User: A lysine in a loop near the target's C terminus meets three acidic antibody side chains at once. The target is a plasmid stabilization system protein: MDRYTVNTPQTIFDQIKSIKNYIQDVLLSPDAALKTSQLLLEGIKSLQTFPERGFDADEKVGRQISKQYKTFGIVIANRKYLLFYNINTEDKIVNVTHLLPVKSDYAKLFL

The starting binder is an antibody Fv: VH: EVQLEQSGAELMKPGASVKISCKATGYIIIFHVIEWIKQRPGHSLEWIGEILIVVDLGYYNEKVKGKVTFTADASSNTAYMQLSSLTSEDSAVYYCARDLADYIYWGQGTTLTVSS VL: DIELTQSPATLSVTPGDSVSLSCRASQSDDSEQHWYQQKSHESPRLLIKYAHILGSGIPSRFSGSGSGTDFTLSINSVETEDFGVYFCQQDDSDGATFGGGTKLDIK

Predicted complex (target, then binder):
Amino acid sequence: MDRYTVNTPQTIFDQIKSIKNYIQDVLLSPDAALKTSQLLLEGIKSLQTFPERGFDADEKVGRQISKQYKTFGIVIANRKYLLFYNINTEDKIVNVTHLLPVKSDYAKLFL
Amino acid sequence: EVQLEQSGAELMKPGASVKISCKATGYIIIFHVIEWIKQRPGHSLEWIGEILIVVDLGYYNEKVKGKVTFTADASSNTAYMQLSSLTSEDSAVYYCARDLADYIYWGQGTTLTVSS
Amino acid sequence: DIELTQSPATLSVTPGDSVSLSCRASQSDDSEQHWYQQKSHESPRLLIKYAHILGSGIPSRFSGSGSGTDFTLSINSVETEDFGVYFCQQDDSDGATFGGGTKLDIK
């Protein structure tokens, strides 16, 4: 089974921190905040194996998101988030590109 | 303007199947979660389930397992709910809804009457 | 299975009164609690999300509070447009559950 290096930009980690802080401080749900941040990190880490399992995000968006690689997506964190990434199969690198709440107007990011 | 327009009222016989449509305008439905909700006359709201259209996956209330199927058609920007083996207990108003952050877009409701 | 008990079933008030509606959950976990309003012959409307966050376009006379198993919707100075049925909802990883509703009637 191939093992990939998952390249995650700092902006994604900053986003996870912001999500955790929002749930903790605005929604007043500290246990849910910890659980959610944990599940998000686990979802990203899961791309180390079989990242090709994701759906074709380019097809769903209707255009090629990355100029060089095909973009995939998976649903993580108990149906609440989408994780978009591309795969460099030759170098065994997964590049995480987007973390999106499923109940958001994220389509506008690609129009 | 974002709108969900549902198919019209249905009068069905017991044992039949029906397919209720929920057409979106003002946005692309494939990127969204569509909720389905039942309300019998004089009763509370009942969550039927939701479809995450981007992954084509339905999540169903356990009480309706085997009775309900969610589908979607990206080319017509329409979500569907099919109910099978209809009984009088299926007589209700059915809503589709798009749940976003601090607002929910609701369809107008589809009245289903199951009468022998 | 989570059950939601709303009380009272019916509340009769005069416009200008302030009222509180109760929702009690049978258990508390990582679930999310919300409030909806439904007027006669209309689709429901979101009022409060996550127990205390006002929905978009909802007047500030509505507020929500509570945690764990006990939740309250408050309406400060009821207006004639506020009469209708109010539902609480609890949303968790297994789905959503609605309470039986509280009908707010004119006295």
């Amino acid at each position: 089974m191939d093992r990939y290096t998952v390249n995650t930009p700092q902006t994604i980690f900053d986003q996870i921190k912001s999500i955790k802080n929002y749930i903790q401080d605005v929604l007043l749900s500290p246990d849910a905040a910890l659980k959610t941040s944990q599940l998000l990190l686990e979802g990203i880490k899961s791309l180390q194996t079989f990242p090709e399992r994701g759906f074709d995000a380019d097809e769903k968006v209707g255009r090629q998101i990355s100029k060089q690689y095909k973009t995939f997506g998976i649903v993580i964190a108990n149906r609440k988030y989408l994780l978009f990434y591309n795969i460099n199969t030759e170098d065994k690198i997964v590049n995480v590109t987007h973390l999106l709440p499923v109940k958001s107007d994220y389509a506008k990011l690609f129009l | 303007e974002v709108q969900l327009e549902q198919s019209g009222a249905e009068l069905m016989k017991p044992g039949a199947s029906v397919k209720i449509s929920c057409k979106a305008t003002g946005y692309i439905i494939i990127f969204h979660v569509i909720e389905w909700i039942k309300q019998r006359p004089g009763h509370s709201l009942e969550w039927i389930g939701e479809i995450l259209i981007v992954v084509d996956l339905g999540y169903y209330n356990e009480k309706v397992k085997g009775k309900v199927t969610f589908t979607a058609d990206a080319s017509s920007n329409t979500a569907y709910m099919q109910l099978s083996s209809l009984t009088s207990e299926d007589s209700a108003v059915y809503y589709c809804a798009r749940d976003l952050a601090d607002y929910i877009y609701w369809g107008q409701g589809t009245t289903l009457t199951v009468s022998s | 299975d989570i059950e939601l008990t709303q009380s009272p079933a019916t509340l009769s008030v005069t416009p200008g009164d302030s009222v509180s509606l109760s929702c009690r959950a049978s258990q508390s976990d990582d679930s999310e609690q919300h409030w909806y309003q439904q007027k006669s012959h209309e689709s429901p409307r979101l009022l409060i999300k996550y127990a205390h966050i006002l929905g978009s376009g909802i007047p500030s006379r509505f507020s929500g509070s509570g945690s764990g198993t006990d939740f309250t919707l408050s309406i400060n100075s009821v207006e004639t447009e506020d009469f209708g049925v109010y539902f609480c909802q609890q949303d968790d990883s297994d789905g959503a559950t609605f309470g039986g509703g509280t009908k707010l009637d004119i006295k």

How does it sit?

Advisor: All structures and binding effects here are computed, not measured. Numbering runs sequentially along each chain, and residues without a VH or VL label are the target's. That lysine, Lys103, pairs with VH Glu35, Glu50 and Asp99. VH also covers a largely hydrophobic patch around Phe55 and Tyr106, while VL reaches Leu27, Lys35 and Lys80.

User: How would tryptophan in place of VH Phe31, with methionine in place of VH Glu50, change engagement?

Advisor: Predicted engagement weakens, so the start remains the running best. Tryptophan keeps Val61 and Ala107 but loses Lys60 and Tyr106, including a backbone hydrogen bond. Uncharged methionine gives up salt bridges to Arg79 and Lys103. Either substitution could be responsible.

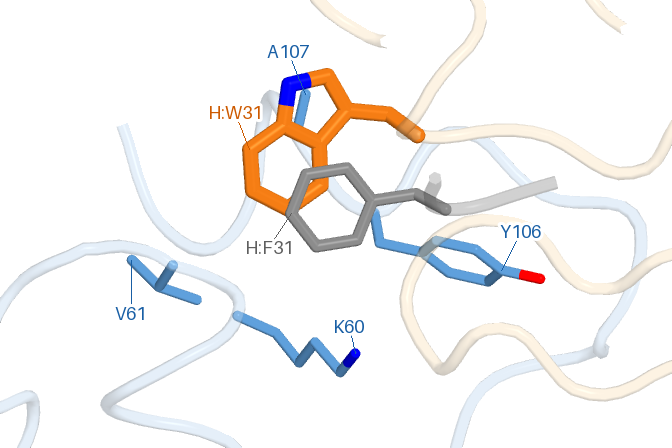
Tryptophan in place of VH Phe31 near Lys60, Val61, Tyr106 and Ala107, with the old side chain gray, the new orange and target residues blue. Throughout, dashed lines are the polar contacts of just the one model drawn; the text follows the consensus of the predictions, so the two can differ.

User: What does leucine in place of VH Ala101 do to binding?

Advisor: Predicted binding holds steady, and alanine stays. Alanine only grazes Lys103, whereas leucine adds packing on Pro101 and a backbone hydrogen bond to Lys103, without evident benefit.

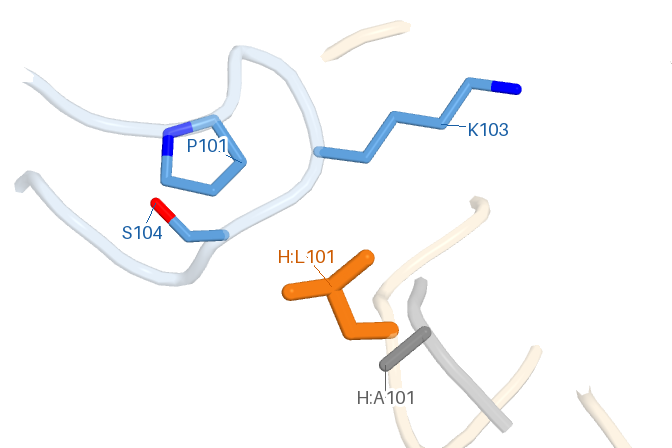
Leucine in place of VH Ala101 near Pro101, Lys103 and Ser104.

User: What is the net effect of tyrosine in place of VH Phe31, glycine in place of VH Val33 and glutamine in place of VH Asp99?

Advisor: A large predicted loss, and all are dropped. No reliable pose emerges. The original residues contact Tyr106, Val102 and Lys103, so several supports may be disturbed together.

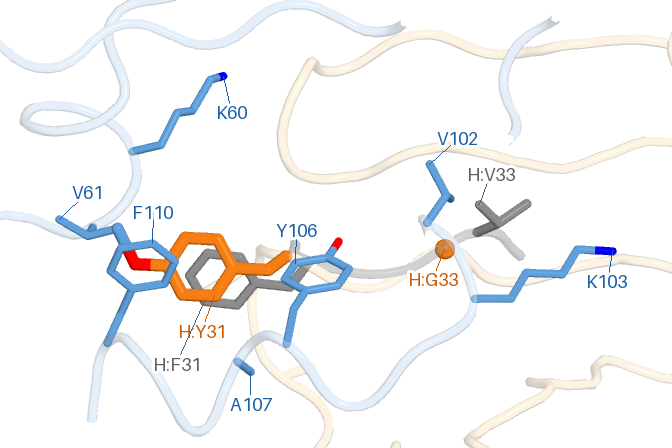
Tyrosine in place of VH Phe31 and glycine in place of VH Val33, with Val102, Lys103 and Tyr106.

User: Evaluate leucine in place of VH Val54.

Advisor: Predicted affinity increases, making this the running best. Leucine keeps valine's contacts with Phe55, Lys60 and Leu82 and adds Phe84 and Tyr106. Its extra carbon probably fills the hydrophobic patch better. VH Phe31 also trades Lys60 for Leu111.

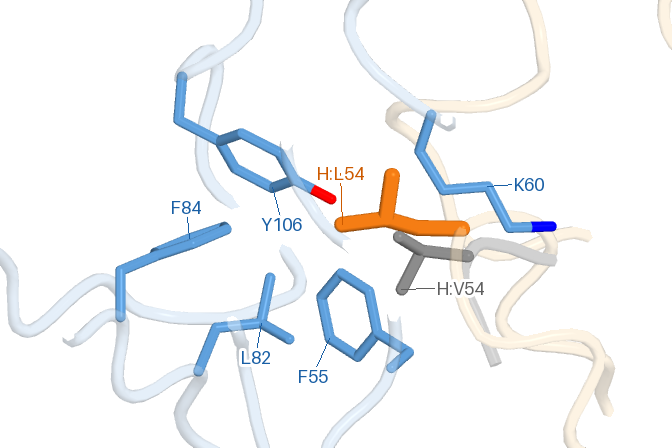
Leucine in place of VH Val54 among Phe55, Lys60, Leu82, Phe84 and Tyr106.

User: Could isoleucine in place of VH Phe31 cost some grip?

Advisor: Yes, the modelled grip loosens sharply, so phenylalanine stays. Its contacts with Tyr106, Ala107 and Leu111 vanish, and VH Leu54 loses Phe55 and Leu82. Hydrophobicity alone seems insufficient here; the ring's shape probably matters.

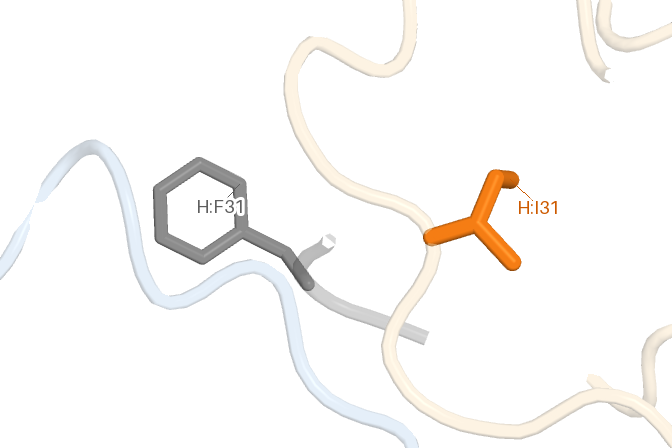
Isoleucine in place of VH Phe31, with the old binder laid onto the new pose and no target residue close enough to draw.

User: How would threonine in place of VH Phe31, glutamine in place of VH Ala101 and methionine in place of VL His52 change engagement?

Advisor: Predicted engagement weakens greatly, and none is kept. Threonine still touches Tyr106 and Ala107 but loses Leu111 and the backbone hydrogen bond. Glutamine finds no lasting partner. Methionine gives up histidine's hydrogen bond to the Val26 backbone and most of its packing on Leu27 and Leu28. Their shares cannot be separated.

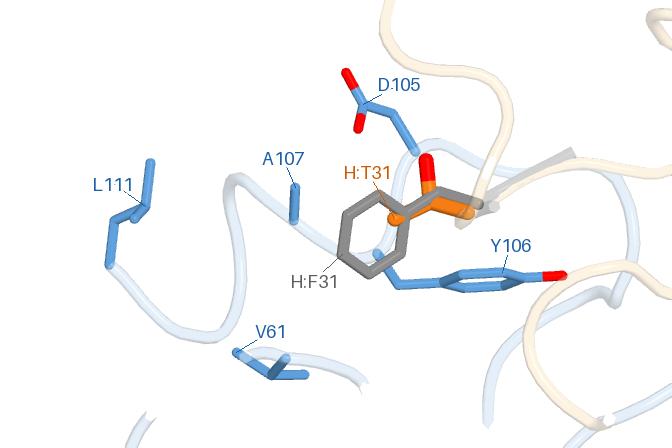
Threonine in place of VH Phe31 near Tyr106, Ala107 and Leu111.

User: What does glycine in place of VH Asp99 do?

Advisor: It weakens predicted binding, so aspartate stays. The packing and salt bridge with Lys103 go. VL Asp91 picks up bridges to Lys80 and Lys103, but these apparently do not compensate.

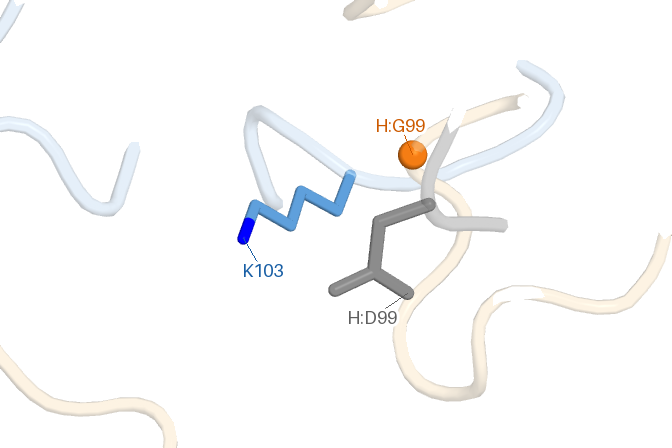
Glycine in place of VH Asp99 beside Lys103.

User: What is the net effect of alanine in place of VH Leu54, leucine in place of VL Ile53 and asparagine in place of VL Ser93?

Advisor: A large predicted loss, leaving the running best unchanged. Alanine retains only Phe55 from leucine's patch. VL position 53 skims Tyr22, Val26 and Leu27 either way, while asparagine gains hydrogen bonds to Asn78 and Arg79. The emptied patch is the likeliest cause, though this step does not isolate it.

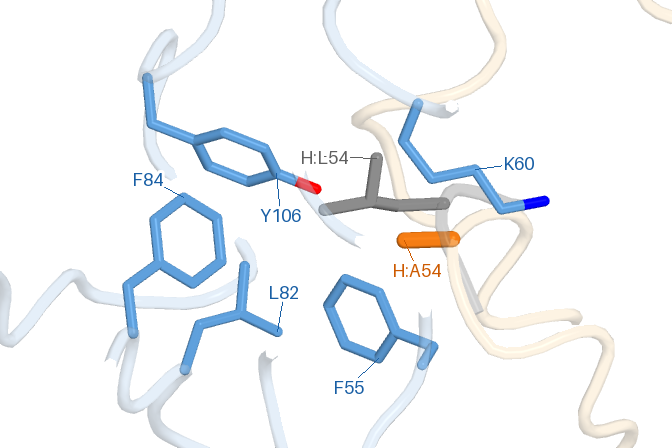
Alanine in place of VH Leu54, with Phe55, Leu82, Phe84 and Tyr106.

User: Evaluate proline in place of VH Val33 with arginine in place of VH Gly58.

Advisor: Predicted affinity decreases, and both are discarded. Proline keeps Val102 but loses Lys103, and VH position 58 stays clear of the target. Either substitution might alter the backbone's shape, but the contacts do not settle the cause.

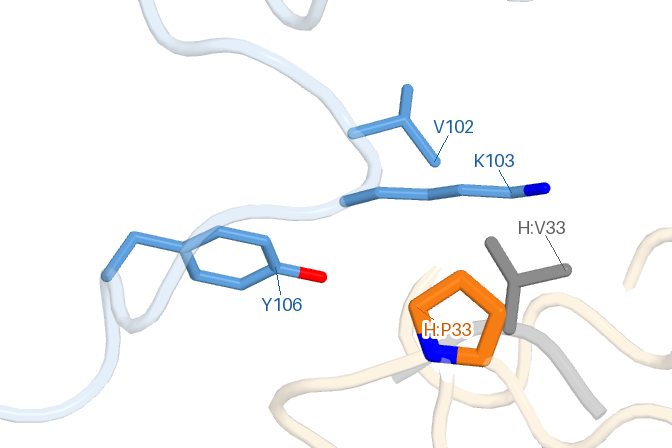
Proline in place of VH Val33 near Val102, Lys103 and Tyr106.

User: Could arginine in place of VH Ile30, leucine in place of VH Phe31 and alanine in place of VH Leu52 cost some grip?

Advisor: Yes, the modelled grip loosens severely, and none carries forward. The pose becomes too uncertain to read. Isoleucine only brushes Lys60, so disturbing phenylalanine on Tyr106 or leucine on Val102 is a plausible cause, though unproven.

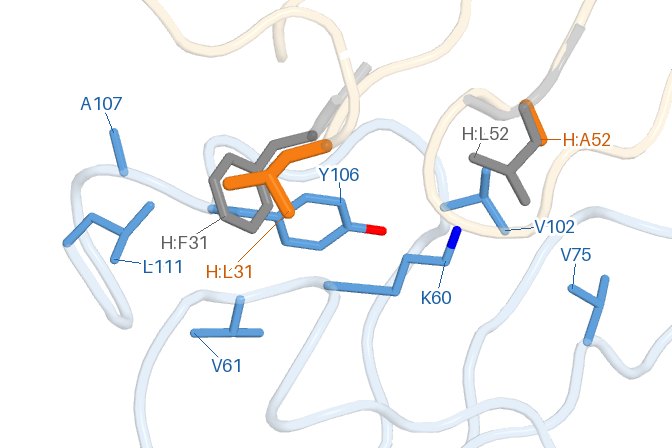
Leucine in place of VH Phe31 and alanine in place of VH Leu52, with Val75, Val102, Tyr106 and Ala107.

User: How would alanine in place of VH Val55, leucine in place of VH Ala101 and leucine in place of VL Asp30 change engagement?

Advisor: Predicted engagement strengthens, and all three join the running best. Alanine keeps Phe55, while VH Leu57 takes over Val75. VH Leu101 only grazes Lys103. Where aspartate now scarcely meets Lys35, VL Leu30 packs on Lys35 and Lys80, presumably along their hydrocarbon stems. VL Asp29 and Asp91 gain salt bridges to those lysines. No single substitution can take the credit.

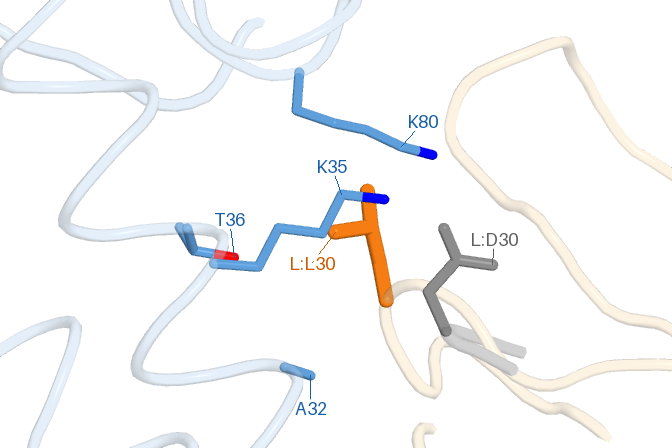
Leucine in place of VL Asp30 near Ala32, Lys35, Thr36 and Lys80.

User: What does arginine in place of VL Tyr50 do?

Advisor: Nothing notable to predicted binding, so tyrosine stays. Both pack on Leu27, suggesting that arginine's long stem can stand in for the ring.

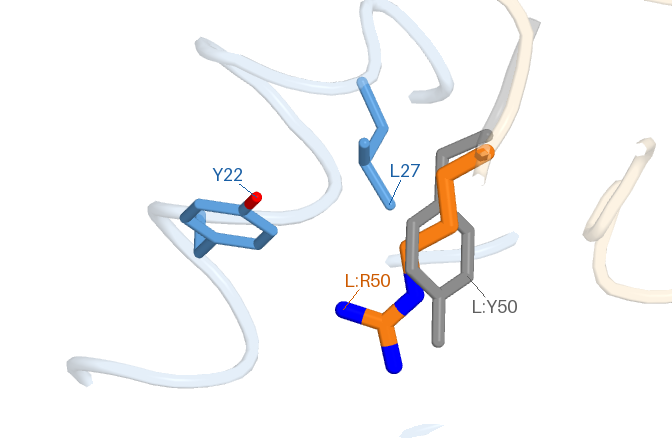
Arginine in place of VL Tyr50 near Tyr22 and Leu27.

User: What is the net effect of lysine in place of VH Ile30 with serine in place of VH Leu100?

Advisor: A net predicted gain, and both enter the running best. Isoleucine only brushes Lys60, whereas lysine's amino group can reach backbone carbonyls and hydrogen-bonds to Lys60 and Val61. Serine, like leucine, hardly meets Lys103. The new bonds may explain the gain despite a lost salt bridge from VH Asp56 to Lys60 and less packing by VL Leu30, but neither substitution appears alone.

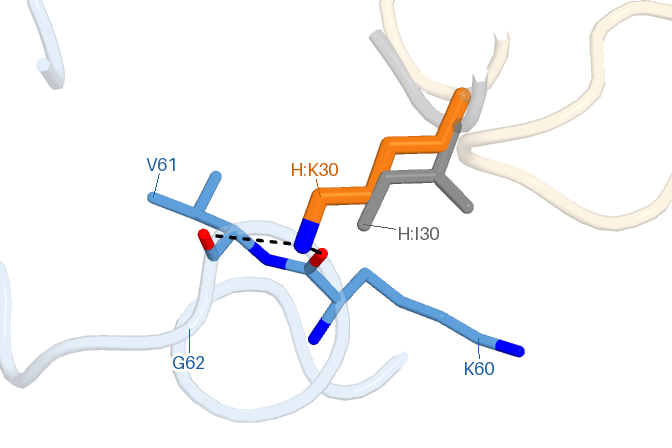
Lysine in place of VH Ile30 beside Lys60, Val61 and Gly62.

User: Evaluate arginine in place of VH Leu54.

Advisor: Predicted affinity decreases steeply, so leucine stays. Arginine keeps Lys60 and Tyr106 but loses Phe84, and it takes over the backbone hydrogen bonds to Lys60 and Val61 from VH Lys30. A charged group probably suits this hydrophobic patch poorly while displacing a useful neighbor.

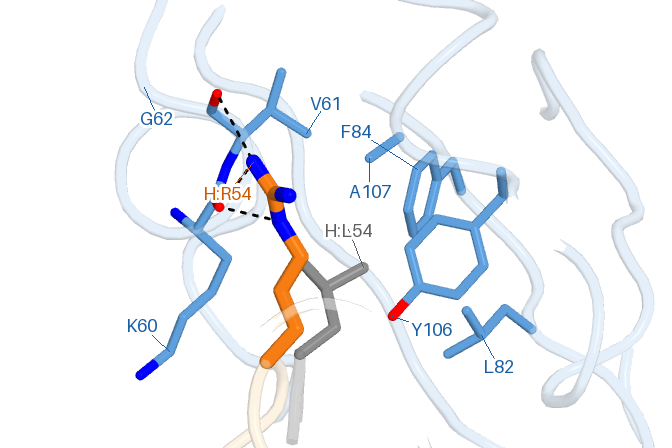
Arginine in place of VH Leu54 near Lys60, Val61, Phe84 and Tyr106.

User: Could threonine in place of VL Ala96 cost some grip?

Advisor: No, the modelled grip stays about as before, and alanine remains. Both lie at the fringe of Arg79, with little contact to gain or lose.

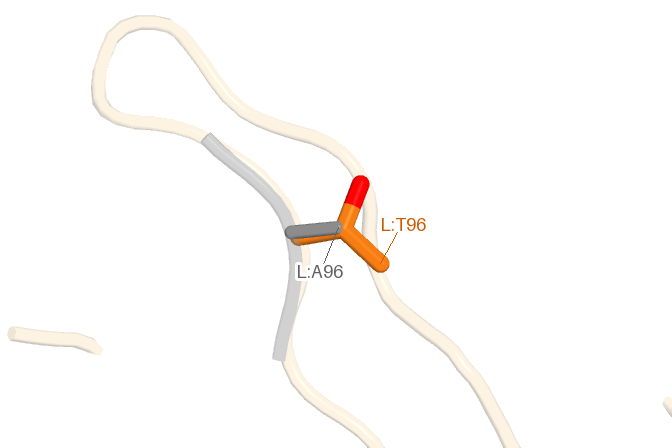
Threonine in place of VL Ala96, with no target residue close enough to draw.

User: How would methionine in place of VL Leu30 and leucine in place of VL Ser93 change engagement?

Advisor: Predicted engagement is essentially unchanged, and neither is adopted. Methionine loses faint contacts with Lys35 and Lys80. The new leucine keeps Asn78 and adds Lys35, Leu39 and a backbone hydrogen bond to Arg79. More contact need not mean better predicted binding.

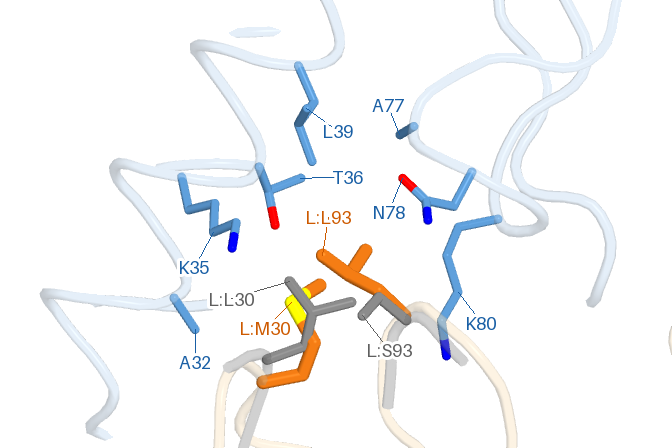
Leucine in place of VL Ser93 and methionine in place of VL Leu30, with Lys35, Leu39, Asn78 and Lys80.

User: What does proline in place of VL Ser31 do?

Advisor: Predicted binding holds steady, so serine stays. Both merely skim Ser29 and Ala32, and this edge seems to tolerate a stiffer backbone.

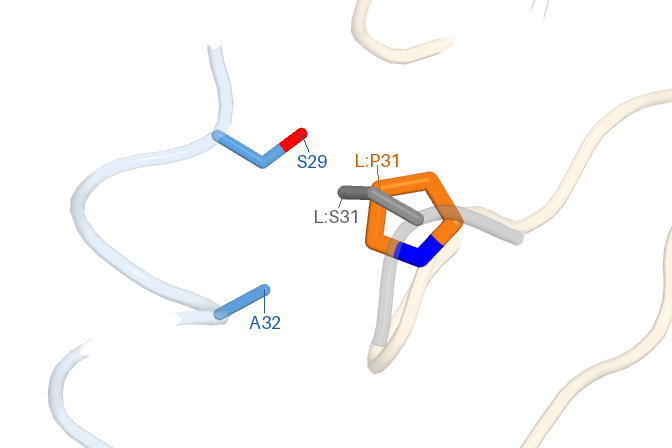
Proline in place of VL Ser31 near Ser29 and Ala32.

User: Which design is best overall?

Advisor: The one carrying VH Lys30, Leu54, Ala55, Ser100 and Leu101 with VL Leu30. It has a confidently modelled interface and is predicted to bind far better than the start: VH: EVQLEQSGAELMKPGASVKISCKATGYIIKFHVIEWIKQRPGHSLEWIGEILILADLGYYNEKVKGKVTFTADASSNTAYMQLSSLTSEDSAVYYCARDSLDYIYWGQGTTLTVSS VL: DIELTQSPATLSVTPGDSVSLSCRASQSDLSEQHWYQQKSHESPRLLIKYAHILGSGIPSRFSGSGSGTDFTLSINSVETEDFGVYFCQQDDSDGATFGGGTKLDIK

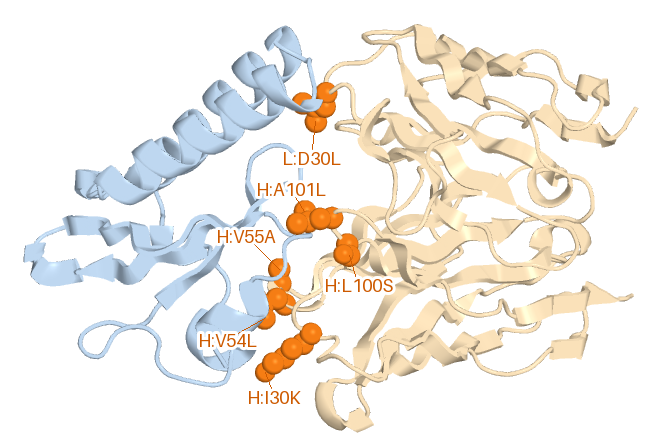
The whole final complex, target pale blue and binder pale orange, with side chains that differ from the start as orange spheres.

User: What does this target want from a binder?

Advisor: The predictions favor phenylalanine at VH 31 against Val61, Tyr106 and Ala107, and leucine at VH 54 against Phe84 and Tyr106. They favor acids facing the basic residues, most clearly VH Asp99 on Lys103, accompanied by VH Glu35 and Glu50 and VL Glu32 and Asp91 across Arg79, Lys80 and Lys103. With less direct evidence, they favor lysine at VH 30 for the Lys60 and Val61 backbone, and histidine at VL 52 beside Val26 and Leu27. VH 101 and VL 31, 50 and 96 tolerate some change. The predictions argue against replacing VH Phe31, shrinking or charging VH Leu54, or removing the acid at VH 99.